Mutational analysis of a nanobody designed against a Roadblock/LAMTOR2 domain protein

The target was a Roadblock/LAMTOR2 domain-containing protein from Neptuniibacter, possibly a single domain of it. The site consisted mainly of a largely hydrophobic helix face, a neighboring β-strand and the loop leading into that strand.

Target sequence: MNELLSRVDKPGVIECSCLLKGKEILVTSFTKDYKSYETVGKQAFLYVFQSAVKNHSRHNEAHLHIGDMRLSGFKLKPGLVLVCLSKKDANIMKVRHNMHEFYRMFLQSRVKKSLTT

Starting nanobody (VHH, 123 residues): EVKLVESGGGLVQPGGSLRLSCAASGGTASGVIMGWYRQTPGKQRDLVADISTFGRIRYGDSVKGRFTISRDNTKNTVYLQMNSLKPEDTAVYYCARLDIDYGERGIVLNLYWGQGTQVTVSS

This is the structural model for those sequences.
Amino acid sequence: MNELLSRVDKPGVIECSCLLKGKEILVTSFTKDYKSYETVGKQAFLYVFQSAVKNHSRHNEAHLHIGDMRLSGFKLKPGLVLVCLSKKDANIMKVRHNMHEFYRMFLQSRVKKSLTT
Amino acid sequence: EVKLVESGGGLVQPGGSLRLSCAASGGTASGVIMGWYRQTPGKQRDLVADISTFGRIRYGDSVKGRFTISRDNTKNTVYLQMNSLKPEDTAVYYCARLDIDYGERGIVLNLYWGQGTQVTVSS
Repeated sequence: MNELLSRVDKPGVIECSCLLKGKEILVTSFTKDYKSYETVGKQAFLYVFQSAVKNHSRHNEAHLHIGDMRLSGFKLKPGLVLVCLSKKDANIMKVRHNMHEFYRMFLQSRVKKSLTT
Repeated sequence: EVKLVESGGGLVQPGGSLRLSCAASGGTASGVIMGWYRQTPGKQRDLVADISTFGRIRYGDSVKGRFTISRDNTKNTVYLQMNSLKPEDTAVYYCARLDIDYGERGIVLNLYWGQGTQVTVSS
């Protein structure tokens, strides 16, 4: 059970998600039927966010279109990416809203951890 | 619209070789990566190899040293030379093209697939 990802997953908006740290999937709600999208997303976002640094790009958000699906990547910090799967016809502003809410929660968690250590 | 045409698959004995090719047409993206993924029944598609417009190459761990990806000087066709083939390499091989466009709201990528070509390595 993935309590953390349940805060970003929402049927009809974000079907499933994972956290990518470097080459590793830390946590995932991708089911067997969607695992190929998880693999493709990992490869694409590893490339894109590494290449963006080399090209002096400051982008922290990327959207990958595959057939009737969309994978959305959001760089939470260097080396840590939230990856979300949605249907291509899902409202992208709602998808981005859920990802940005997760990011705000992530930042708030890091502030609390910093204050306790 | 991007169209990908694959060829070169087939049946080969262990230790043998095959050469896959993929020709792409269409598209206007500023950044392009082309390459190959493979899929066995009941499993996910895995990266085999890809090559960027500027020559950056990636290989899957299981194929390093045995497979070689290359791009012709038109950059519209990529080749996968597969040597020392093993039964574990049996899969459908899909040509993939990833178009990358940098925009103000973030990076937009489009991934296009070929129809796939079967590679069977059987003793």

All structures and effects on binding were computed from models of the interface, and none was measured. Residues were numbered sequentially along each chain, not by an antibody scheme.

In the starting model, binder CDR3 residues Ile107, Leu109 and Leu111 paired their backbone with the target strand at Glu61, His63 and His65. CDR1, CDR2 and framework residues met the target helix. Each variant was built on and compared with the best design so far, termed the reference.

(1) With L109D, the complex was predicted to be far less stable. Binder Leu109 had packed against target Val48 and Leu64 while its backbone paired with target His63 and His65. The variant could not be placed reliably, plausibly because a carboxylate is costly to bury among nonpolar side chains.

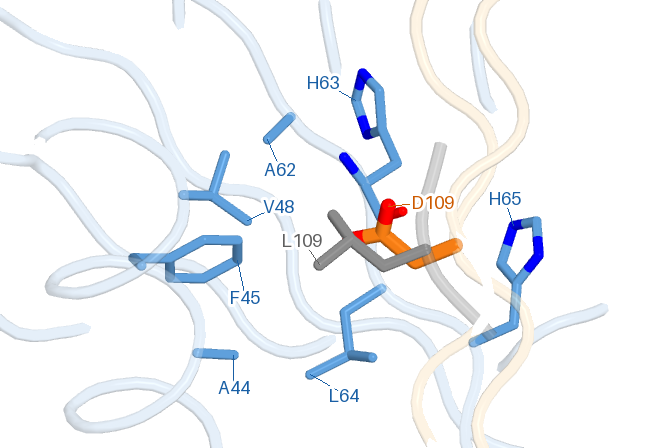
L109D laid onto the earlier pose near target Val48 and Leu64, with the old side chain gray, the new one orange and target residues blue. Only one of the repeated predictions is pictured each time, with dashes for its possible hydrogen bonds; the text goes by what most predictions agree on, which may be fewer bonds.

(2) R58Y, in CDR2, was flagged for a predicted loss of affinity. Binder Arg58 had hydrogen-bonded to the side chain and backbone of target Gln43, whereas tyrosine only rested against target Thr39 and Gln43. Binder Leu109 and Leu111 also lost their backbone bonds to target His65, and new packing elsewhere apparently did not compensate.

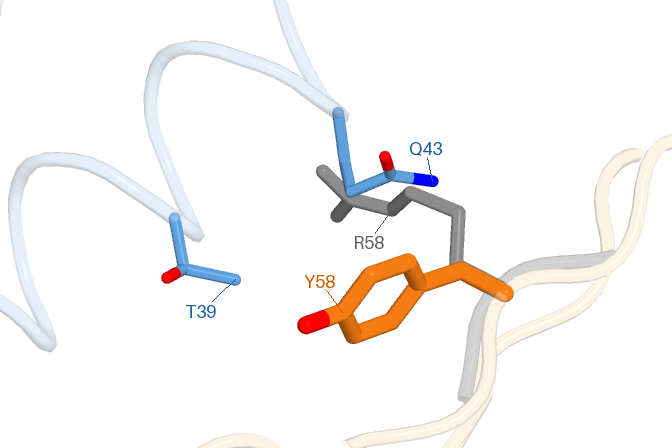
R58Y beside target Thr39 and Gln43, with the old binder laid onto the new pose.

(3) Calculations indicated that L109F disfavored complex formation. Phenylalanine preserved the contacts of leucine and added target Ala62 and His63, although binder Arg58 lost its bond to the target Gln43 side chain. Despite touching more of the target, the rigid ring may have fitted poorly between helix and strand.

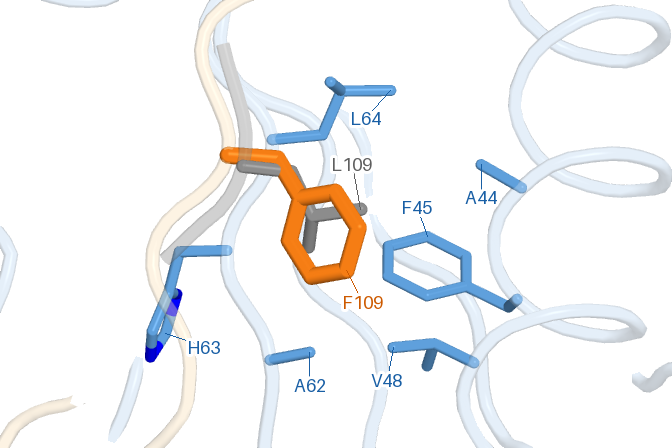
L109F among target Val48, Ala62, His63 and Leu64.

(4) The computed outcome for G31E, relative to the reference, was a large gain. Binder Gly31 in CDR1 had made no persistent contact, whereas glutamate both hydrogen-bonded to and packed against target Tyr47. Its carboxylate can accept a bond from a phenolic hydroxyl while its methylenes cover the ring, which probably explained the gain. This variant became the reference.

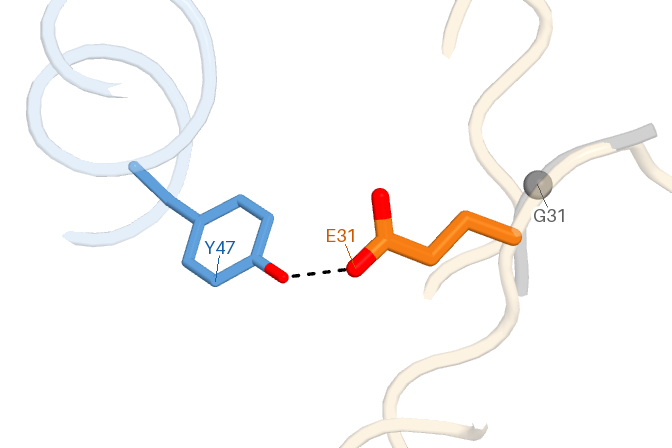
G31E beside target Tyr47.

(5) The E104D mutant was expected to bind about as well as the reference. Neither acid held a steady target contact from this CDR3 position, so shortening the side chain presumably mattered little. Glu104 was kept.

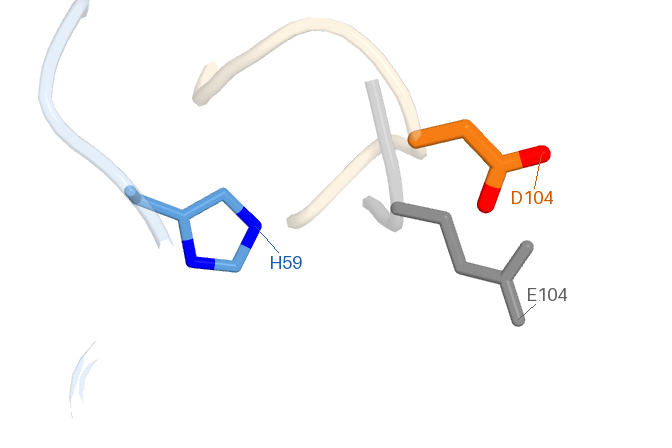
E104D near target His59.

(6) Introducing R58H gave a complex predicted to be less stable. The shorter histidine lost the hydrogen bonds to target Gln43 and formed no lasting contact of its own. Together with R58Y, this suggested that the position depended on the reach and hydrogen-bond donors of arginine.

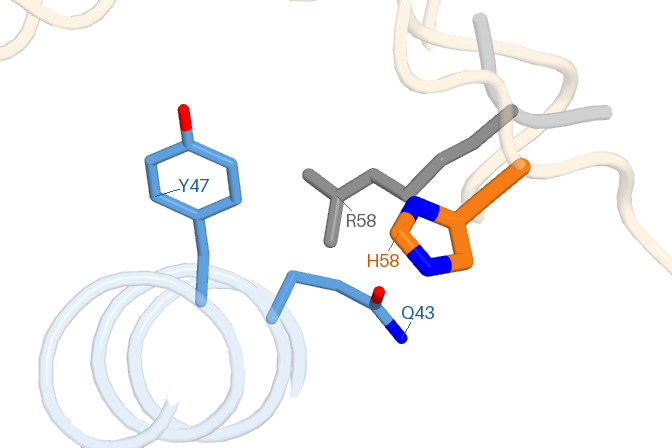
R58H with target Gln43 and Tyr47.

(7) I107K was marked as a loss in predicted affinity. Binder Ile107 had lain against target Val48, His59 and Ala62 and paired with the strand at target Glu61 and His63. The variant adopted a different pose, with lysine against target His59 and the like-charged target Arg58. A charge was probably unsuited to the largely nonpolar original site.

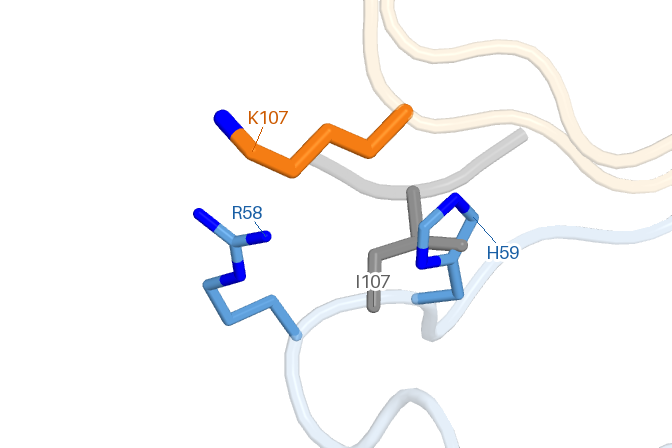
I107K near target Arg58 and His59, with the old binder laid onto the new pose.

(8) Calculations indicated that V108L/L109M favored complex formation. Binder Leu108 packed against target His63, which valine had only grazed. Binder Met109 maintained the backbone pairing and contacted target Ala44, Phe45, Val48 and Leu64, consistent with a flexible chain filling the space between helix and strand. Neither mutation was tested alone, and both entered the reference.

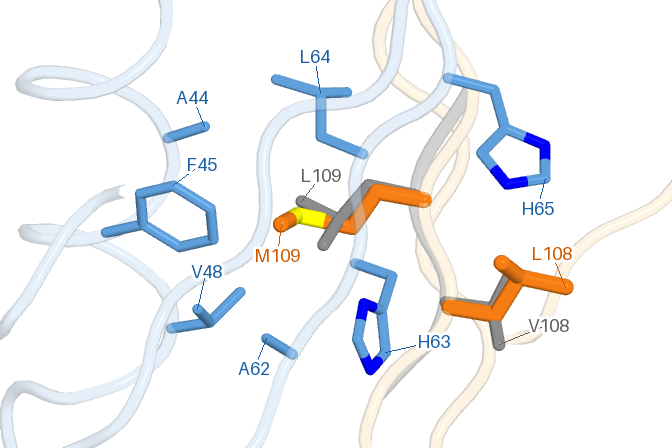
V108L/L109M with target Ala44, Phe45, Val48, His63 and Leu64.

(9) For M109A, the modelled result was a loss of binding. Alanine retained the strand pairing and contact with target Leu64 but no longer reached target Ala44, Phe45 or Val48. It probably left the hydrophobic pocket underfilled.

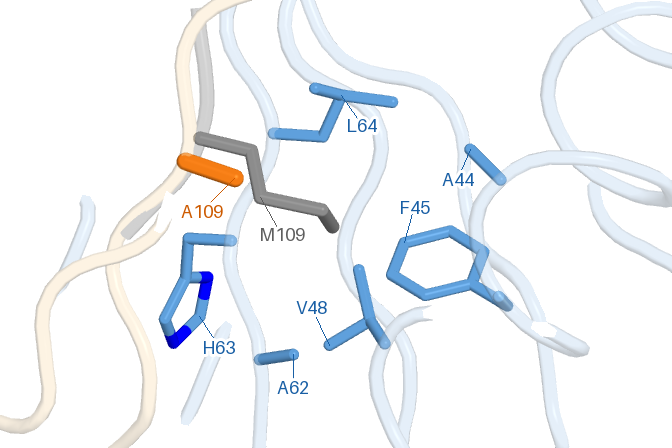
M109A facing target Ala44, Phe45, Val48 and Leu64.

(10) The G103D/L108F mutant was predicted to bind much as the reference did. Binder Asp103 preserved the backbone hydrogen bond to target His59, and binder Phe108 lay against target His63 as leucine had. The larger side chains found no new partners, and neither was retained.

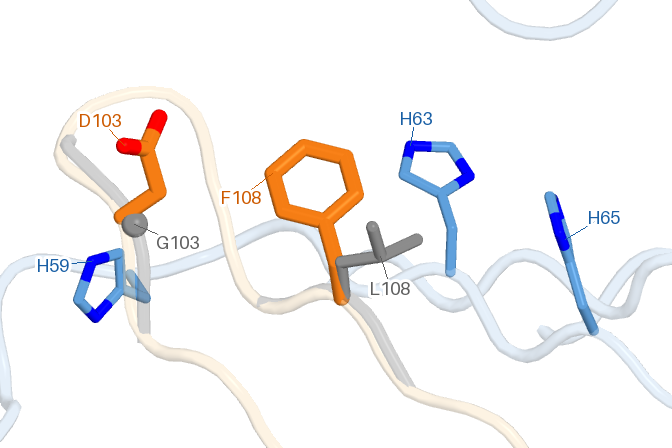
G103D/L108F with target His59, His63 and His65.

(11) Once the binder acquired G106I, the complex was computed to be more stable. Binder Gly106 had only skimmed target His59 and Glu61, whereas isoleucine packed against Glu61. A β-branched residue may also have favored the extended backbone needed for strand pairing. Elsewhere, binder Tyr102 gained contact with target His59, and binder Gln44 lost a hydrogen bond to target Thr39. The mutation was carried forward.

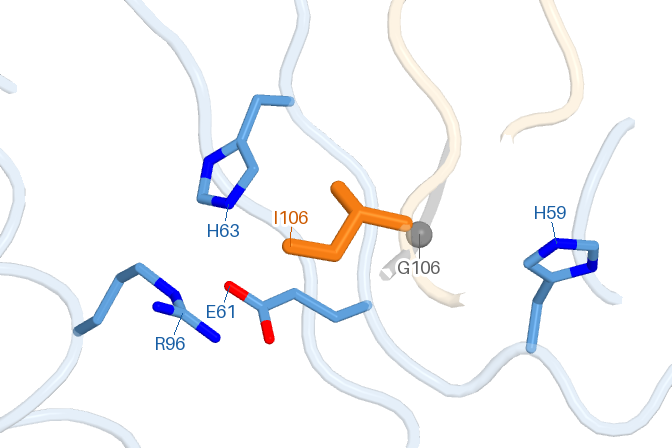
G106I with target His59, Glu61, His63 and Arg96.

(12) E104T was flagged as probably neutral for predicted affinity. Threonine, like glutamate, merely brushed target His59, suggesting that the negative charge contributed little. The reference was unchanged.

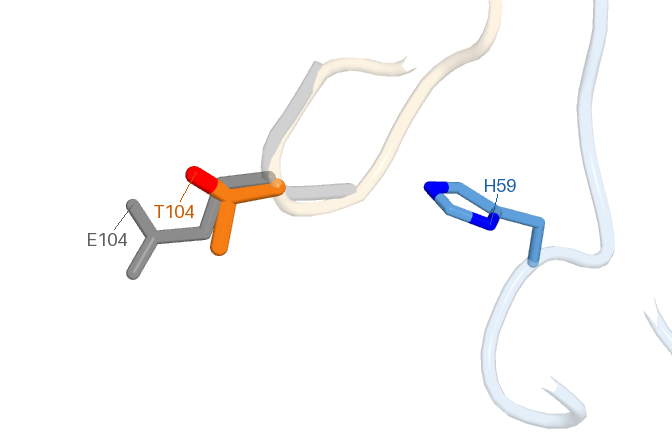
E104T near target His59.

(13) By calculation, E104Y was neutral toward complex formation. Even this large ring made only marginal contact with target Arg58 and His59. As in the other variants here, the side chain appeared peripheral to the interface, and Glu104 stayed.

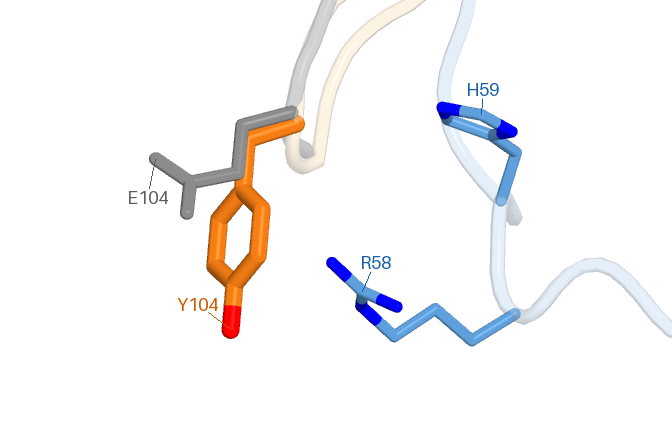
E104Y near target Arg58 and His59.

(14) The predicted binding outcome for M109V was a loss. Valine touched target Leu64 but fell short of target Ala44, Phe45 and Val48, and binder Leu111 lost its backbone bond to target His65. As with alanine, nonpolar character seemed insufficient without length.

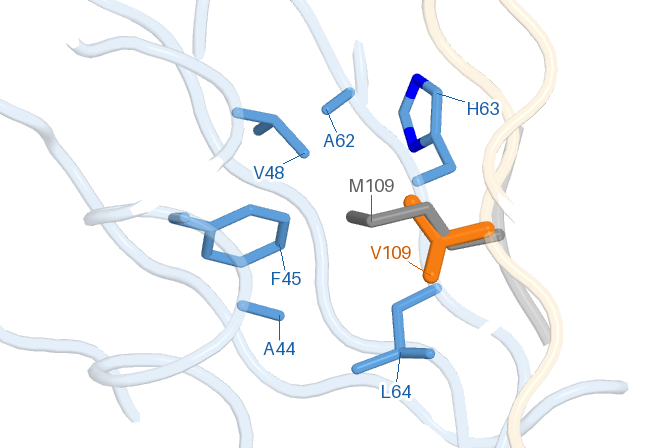
M109V facing target Ala44, Phe45, Val48 and Leu64.

(15) The Y102H mutant was expected to match the reference in binding. Binder Tyr102 in CDR3 had packed against target His59, which the smaller ring scarcely reached. A new bond from the binder Glu104 backbone to that same residue may have offset the difference. Tyr102 was kept.

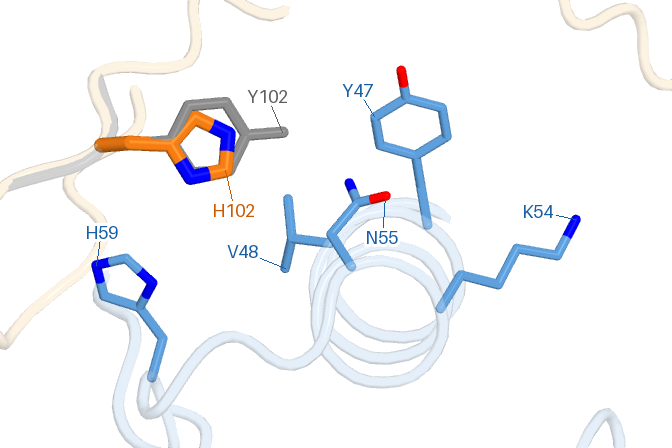
Y102H with target Lys54, Asn55 and His59.

(16) With I33W/L111F, the modelled complex was about as stable as before. Binder Trp33 remained against target Tyr47, while binder Phe111 preserved contact with target Val40 and Ile66, kept its backbone bond and added target Leu64. Binder Leu47 and Arg58, however, no longer packed against target Gln43. Opposing effects could have cancelled, and the pair was not adopted.

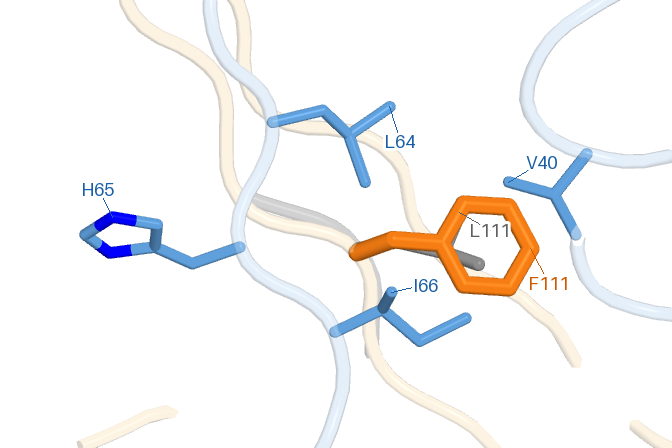
L111F among target Val40, Leu64, His65 and Ile66.

(17) L111T was flagged for a large predicted loss of affinity. Binder Leu111 had bridged target Val40 on the helix and Ile66 on the strand, with its backbone bonded to target His65. The variant bound in another pose, placing threonine against target His100. A small polar residue apparently could not replace this hydrophobic anchor.

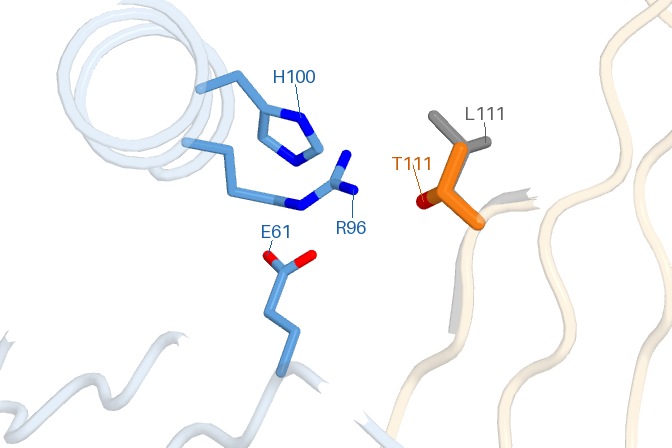
L111T near target Glu61, Arg96 and His100, with the old binder laid onto the new pose.

(18) Calculations indicated that L98E/I100G strongly disfavored complex formation. In CDR3, binder Leu98 had covered target Ala44, and binder Ile100 had covered target Tyr47 and Val48. Neither replacement stayed in contact, and framework contacts with target Ser36 and Val40 were also lost. Reduced nonpolar packing on the helix was a likely cause, but the contribution of each mutation could not be separated.

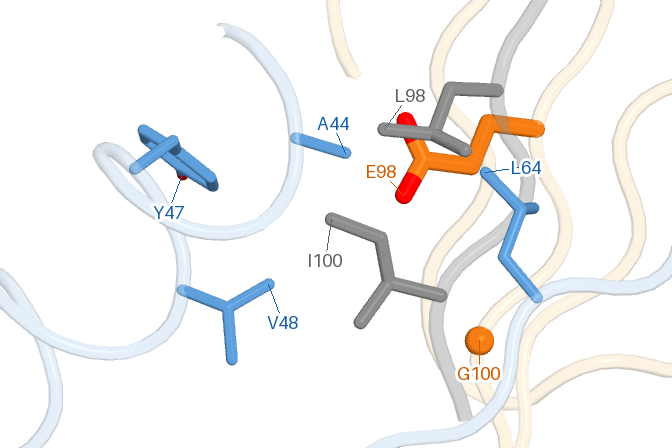
L98E/I100G with target Ala44, Tyr47, Val48 and Leu64.

(19) For I33V, the computed binding outcome was a gain. Valine packed against target Tyr47 from CDR1, as isoleucine had. Binder Arg56 gained a hydrogen bond to the target Tyr47 backbone, while some contacts with target Ser36, Val40 and Gln43 disappeared. These mixed changes did not clearly explain the result. The variant became the reference.

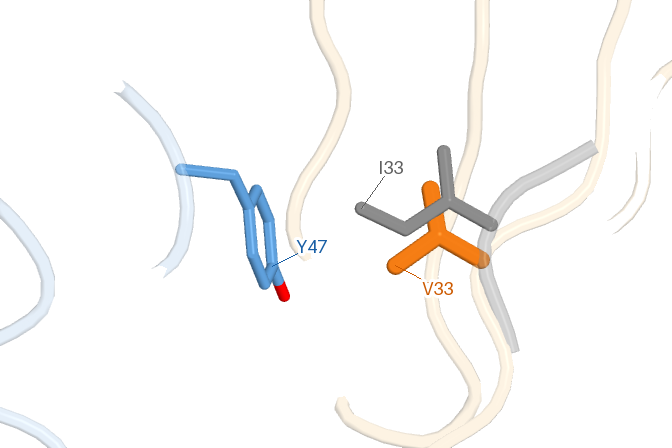
I33V beside target Tyr47.

The best design overall carried G31E/I33V/G106I/V108L/L109M. Its interface was modelled with confidence, and it was predicted to bind far better than the starting nanobody.

Final sequence: EVKLVESGGGLVQPGGSLRLSCAASGGTASEVVMGWYRQTPGKQRDLVADISTFGRIRYGDSVKGRFTISRDNTKNTVYLQMNSLKPEDTAVYYCARLDIDYGERIILMNLYWGQGTQVTVSS

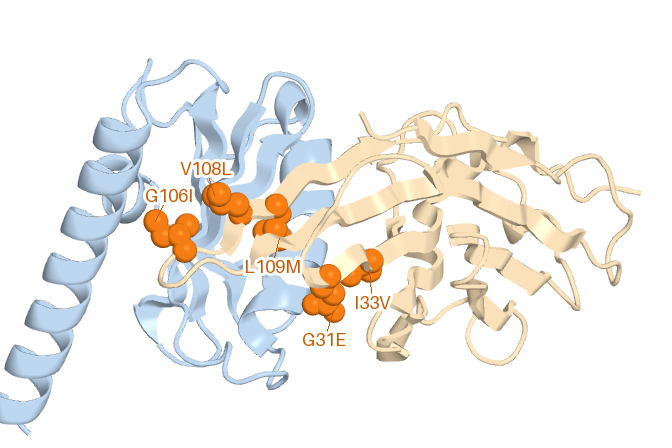
The final complex, with the target pale blue, the binder pale orange and side chains differing from the start shown as orange spheres.

Overall, the predictions favored a CDR3 that paired with the target strand from Glu61 to His65 and directed hydrophobic side chains from binder positions 107, 109 and 111 toward the helix. Isoleucine suited 107, a long, flexible nonpolar chain suited 109, and leucine suited 111, where phenylalanine was tolerated alongside I33W. Binder Ile106 and Leu108 added packing along the strand, while Leu98 and Ile100 covered the helix. Around target Tyr47, the models preferred binder Glu31 and Val33, and target Gln43 was best served by binder Arg58. Binder position 104 accepted every substitution tried.

The predictions argued against charge at binder positions 107 or 109, short or aromatic residues at 109, a small polar residue at 111, tyrosine or histidine at 58, and removing the nonpolar side chains at 98 and 100 together.